Mutating a minibinder against a PPE family protein

The target is a PPE family domain-containing protein from Pseudomonadota, possibly a single domain of it: MAELAAPMGEWAVESLIQGAWMREYHEWEKATKSYFDGQCSRAGTAKPDWKGKVPGITRAASHVDRVRAQLSLFSATISEGTLAILDEQRNRINVAKHEDEYFATEQDYLDLINAVSAFWNELATQEEFTMSR

The starting binder has 94 residues: MTVKYEKGGLKVEELSEDLYRVSYDDGSDFEASAEINTNKVSKINLTPKGFQAELMNLIAMLFESSDDELRILGFKLAIRLIRSYNAQVEREAQ

The site is mostly helical, with a hydrophobic stretch (target V13, L16, I17, A20, Y109, L110, I113) bordered by charges (target E10, R23, E24, E106). The binder's second helix lays I72, F75, I79 and I82 along it, while its first helix reaches target L16 and R23. All structures and outcomes here come from computation, with no measured affinities behind them. Mutations are always in the binder, and each variant is built on and compared with the baseline, the best design so far.

1. The model suggests that D to S at position 68 leaves affinity higher than before. On the second helix, D68 rests against target I113 and hydrogen bonds to S117; serine keeps only the I113 contact. Removing a charge beside a hydrophobic residue may be worth more than the hydrogen bond. S68 joins the baseline.

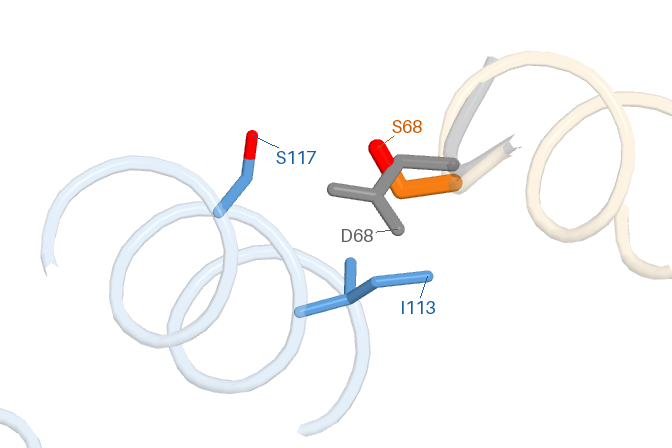
D to S at position 68, with the old side chain gray, the new one orange, and target I113 and S117 blue. Here and below, any dashes link polar atoms that lie close in one sampled model; a bond that most other predictions lack is treated as absent in the text.

2. R to K at position 71 appears detrimental to predicted binding. Both side chains reach from the second helix to form a salt bridge with target E24, but the shorter lysine loses target I113, as does binder S68. That lost packing may be the cost in this setting. R71 stays.

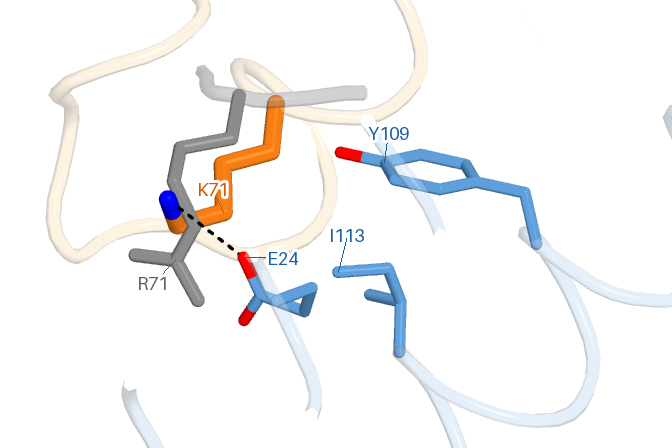
R to K at position 71, with target E24, Y109 and I113.

3. With F to W at position 75 in place, predicted binding falls sharply. F75 sits in the middle of the site, among target I17, A20, E106 and Y109. The tryptophan variant cannot be placed reliably, so its contacts are unknown, but the larger ring plausibly does not fit.

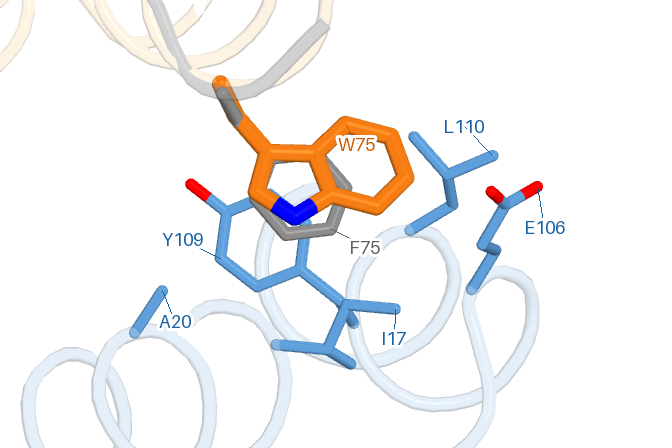
F to W at position 75, among target I17, A20, E106, Y109 and L110.

4. After F to Y at position 75, the binder is predicted to hold the target far more loosely than the baseline does. Again no dependable bound structure emerges. Tyrosine adds only a hydroxyl, which suggests that this largely hydrophobic pocket has little tolerance for extra size or polarity. F75 stays.

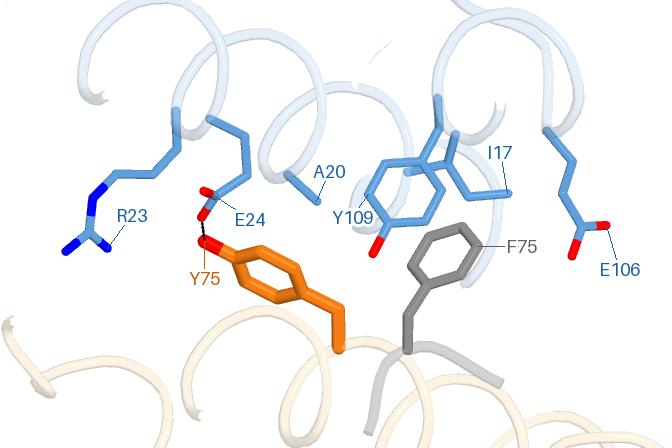
F to Y at position 75, near target I17, A20, E24 and Y109.

5. Provided L to E at position 62 is present, the binder's hold is expected to tighten greatly. L62, on the first helix, has no consistent partner. Glutamate forms a salt bridge with target R23 and a hydrogen bond to Y109, which apparently outweigh the like charge of nearby E24. Its neighbours adjust: binder F63 moves from target L16 to R23, and binder I59 and F75 pick up L16. Binder E64 gives up its bridge to R23, and R71 its packing against E24. E62 is carried forward.

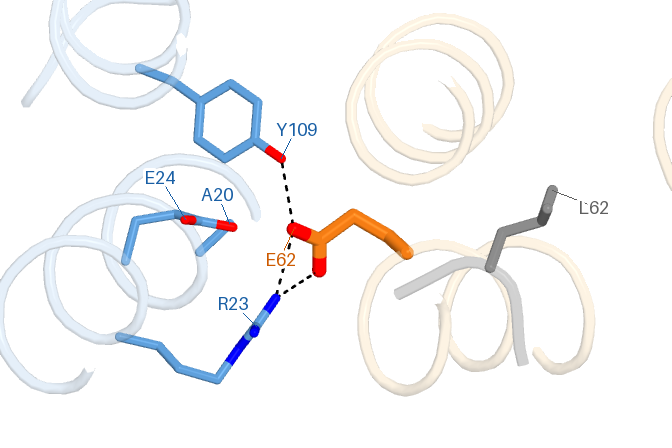
L to E at position 62, with target A20, R23, E24 and Y109.

6. The model suggests that I to L at position 72 leaves affinity much lower. Leucine keeps isoleucine's contacts with target L110 and I113 and even adds Y109. However, binder R71, F75 and K76 lose target I113, L16 and L110, respectively. The different branching probably changes how the second helix seats, and I72 stays.

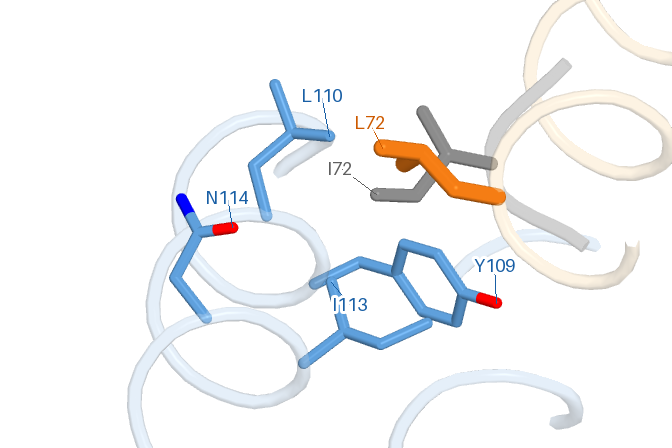
I to L at position 72, beside target Y109, L110, I113 and N114.

7. S to Y at position 68 appears inconsequential for predicted binding. Tyrosine extends from target I113 to V116, S117 and W120, and binder R71 gains a salt bridge with target E27. The contacts do not explain why this broader footprint brings no gain. The baseline keeps S68.

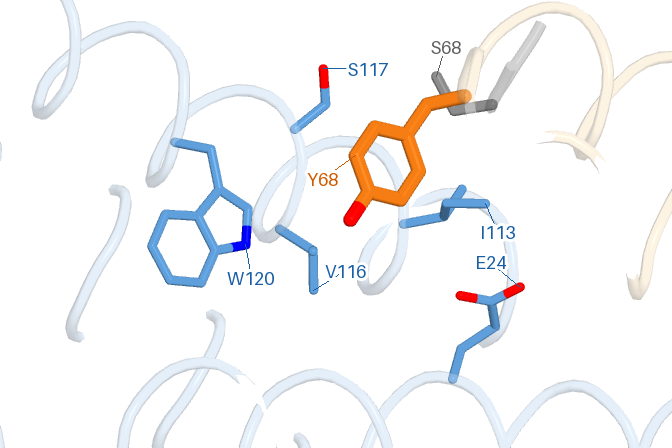
S to Y at position 68, with target I113, V116, S117 and W120.

8. With E to R at position 62 in place, computed binding drops steeply. Arginine bridges to target E24 instead of R23, and both packs against and hydrogen bonds to Y109 and A20, the latter through its backbone. Binder F63 gains target G19 and A20, but binder I59 and F75 lose target L16, and I72 loses L110. A positive charge beside R23 and the disturbed packing are likely causes. E62 stays.

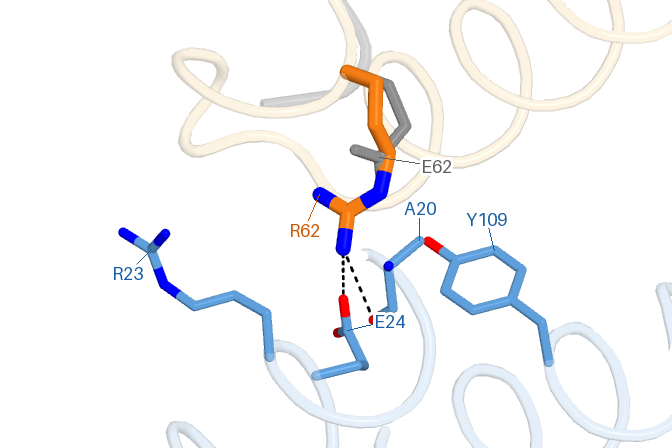
E to R at position 62, near target A20, R23, E24 and Y109.

9. After R to K at position 71, now alongside E62, the modelled binder holds on about as tightly as the baseline. Lysine keeps the bridge to target E24 and, like arginine, lies near the positive R23. Binder positions 68 and 71 lose target I113 just as in variant 2, so that loss alone cannot account for the earlier result. R71 is retained.

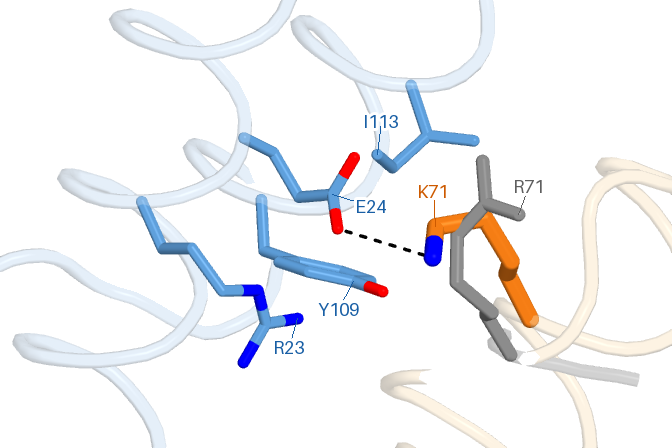
R to K at position 71, with target R23, E24, Y109 and I113.

10. With A to S at position 78, the binder's grip is expected to hold steady. Either side chain only grazes target L16 from the second helix, so the added hydroxyl probably has little to gain or disturb. A78 stays.

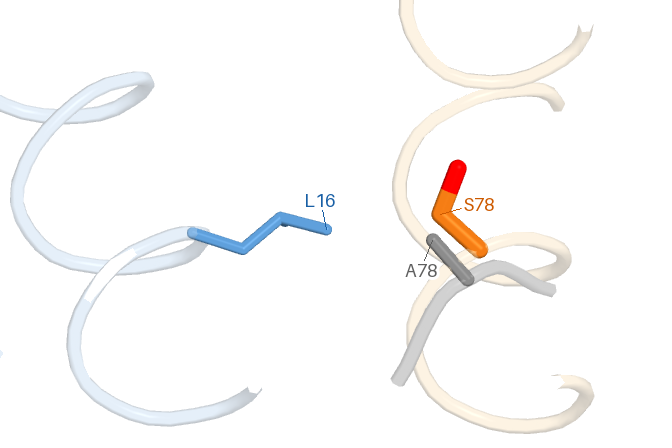
A to S at position 78, next to target L16.

11. The model suggests that E to Q at position 62 plus I to F at position 72 leaves affinity far lower. No trustworthy placement is found. Glutamine removes the charge that pairs with target R23, and phenylalanine adds bulk where isoleucine meets target L110 and I113. Either or both could be responsible, and neither is kept.

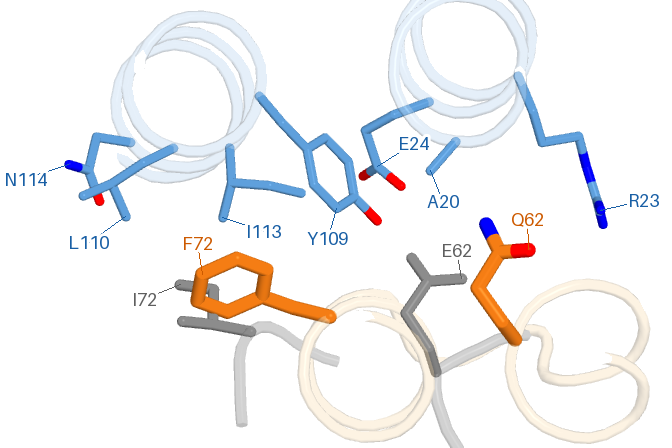
E to Q at position 62 and I to F at position 72, with target R23, Y109, L110 and I113.

12. S to P at position 68 appears to make no real difference to predicted binding. Proline keeps the contact with target I113 and adds S117. Serine, tyrosine and proline fare alike, which fits the idea that losing aspartate's charge matters more here than shape. The baseline is unchanged.

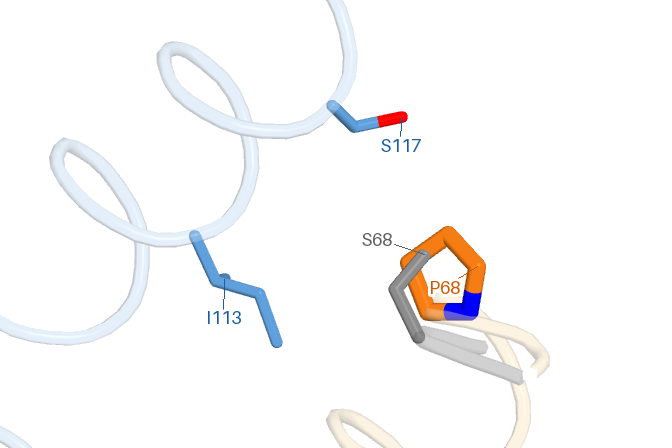
S to P at position 68, beside target I113 and S117.

13. With F to H at position 63 and F to P at position 75 in place, predicted binding falls a long way. Histidine only brushes target R23, and proline retains just A20 from the pocket that F75 fills. Binder E62 loses its hydrogen bond to target Y109, and binder S68 and R71 lose I113. New contacts from binder R71 and R83 to target E27 and E106 do not compensate. An emptied pocket and a proline-distorted helix are plausible causes, though the mutations are not separated. Both are dropped.

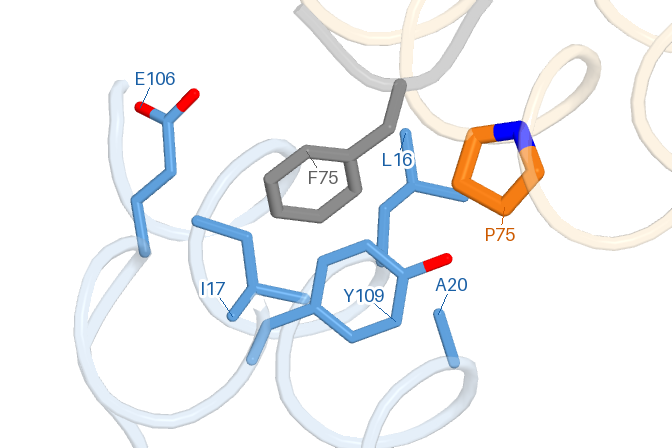
F to P at position 75, among target L16, I17, A20, E106 and Y109.

14. After K to N at position 76, the binder is predicted to hold on much more loosely than the baseline. K76 lies against target L110, presumably through its long hydrocarbon stem, whereas asparagine makes no lasting contact. Lost packing and asparagine's poorer helix propensity may outweigh a new salt bridge from binder R83 to target E106. K76 stays.

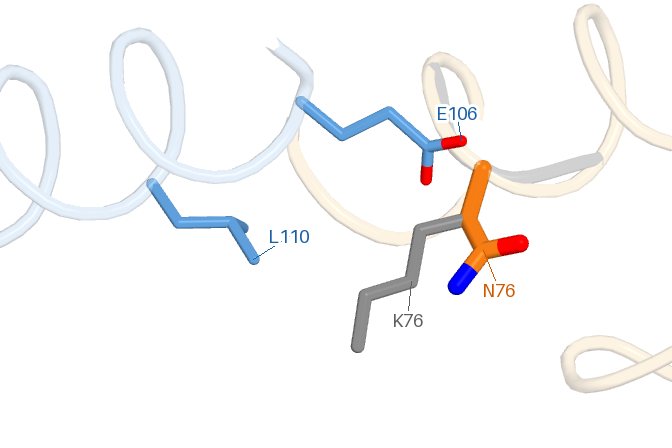
K to N at position 76, with target E106 and L110.

15. Provided F to Q at position 63 and S to Y at position 68 are both present, the binder's hold is expected to tighten. Glutamine lies against target R23 as phenylalanine does, tyrosine adds target V116 and S117, and binder R71 gains the bridge to target E27. Since Y68 alone is neutral in variant 7, Q63 seems to help, at least in its company. A polar side chain may simply suit the charged R23 better. Both mutations join the baseline.

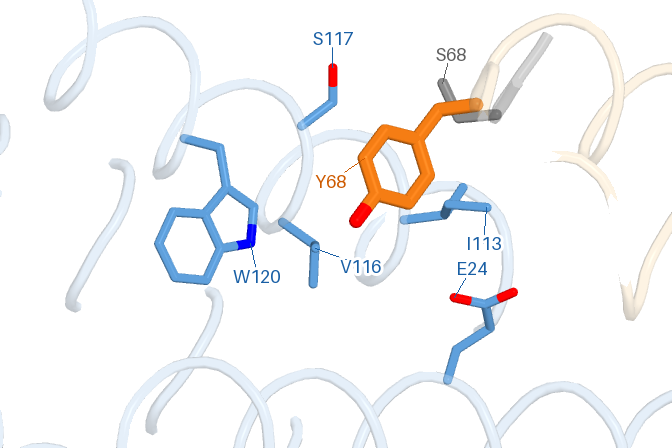
S to Y at position 68, near target I113, V116, S117 and W120.

16. The model suggests that E to W at position 62 leaves affinity much lower than before. Tryptophan touches target L16 and A20 and still hydrogen bonds to Y109, but cannot form the salt bridge with R23. Binder I59 also loses target L16, and binder R71 its bridge to E27. As with arginine, bonding to Y109 seems insufficient without the negative charge. E62 stays.

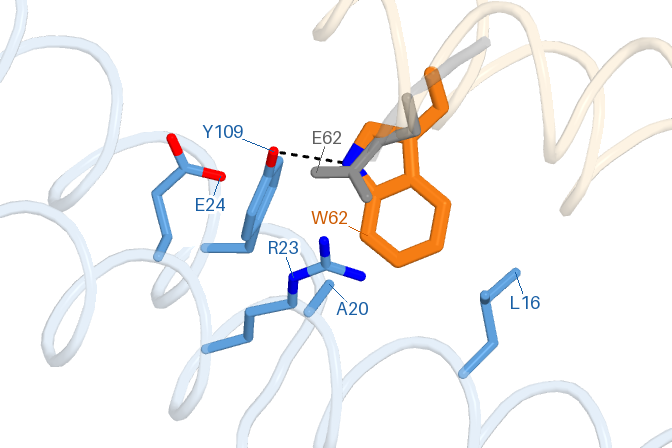
E to W at position 62, with target L16, A20, R23 and Y109.

17. I to R at position 79 appears strongly detrimental to predicted binding. Isoleucine covers target V13, I17 and E106, while arginine keeps only E106, forming a salt bridge with it. Binder R80 loses its own bridge to E106, and binder I72 loses target L110. The mutation seems to trade hydrophobic packing for a pairing the binder already has, and is not kept.

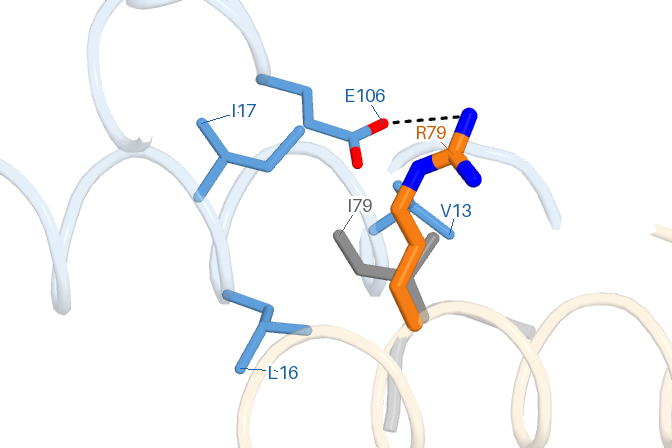
I to R at position 79, among target V13, L16, I17 and E106.

The best design is variant 15, which carries E62, Q63 and Y68 and is predicted to bind far better than the start: MTVKYEKGGLKVEELSEDLYRVSYDDGSDFEASAEINTNKVSKINLTPKGFQAELMNLIAMEQESSDYELRILGFKLAIRLIRSYNAQVEREAQ

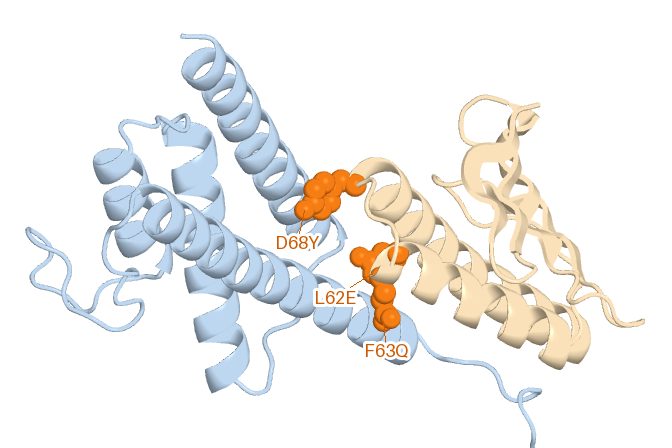
The final complex, with the target pale blue, the binder pale orange, and side chains that differ from the start as orange spheres.

The predictions favor a closely fitted hydrophobic face on the binder's second helix: isoleucine at 72 against target L110 and I113, phenylalanine at 75 among I17, A20 and Y109, a long side chain such as lysine at 76 over L110, and isoleucine at 79 on V13 and I17. On the first helix, they favor glutamate at 62, paired with target R23 and Y109.

There is more latitude elsewhere in the binder. Position 68 accepts varied uncharged residues, with tyrosine plus glutamine at 63 doing best, and 78 takes alanine or serine. Arginine is the safer partner at 71 for target E24. The predictions argue against aspartate at 68, larger rings at 75, leucine at 72, asparagine at 76, arginine at 79, and giving up the negative charge at 62, even when the replacement offers new contacts.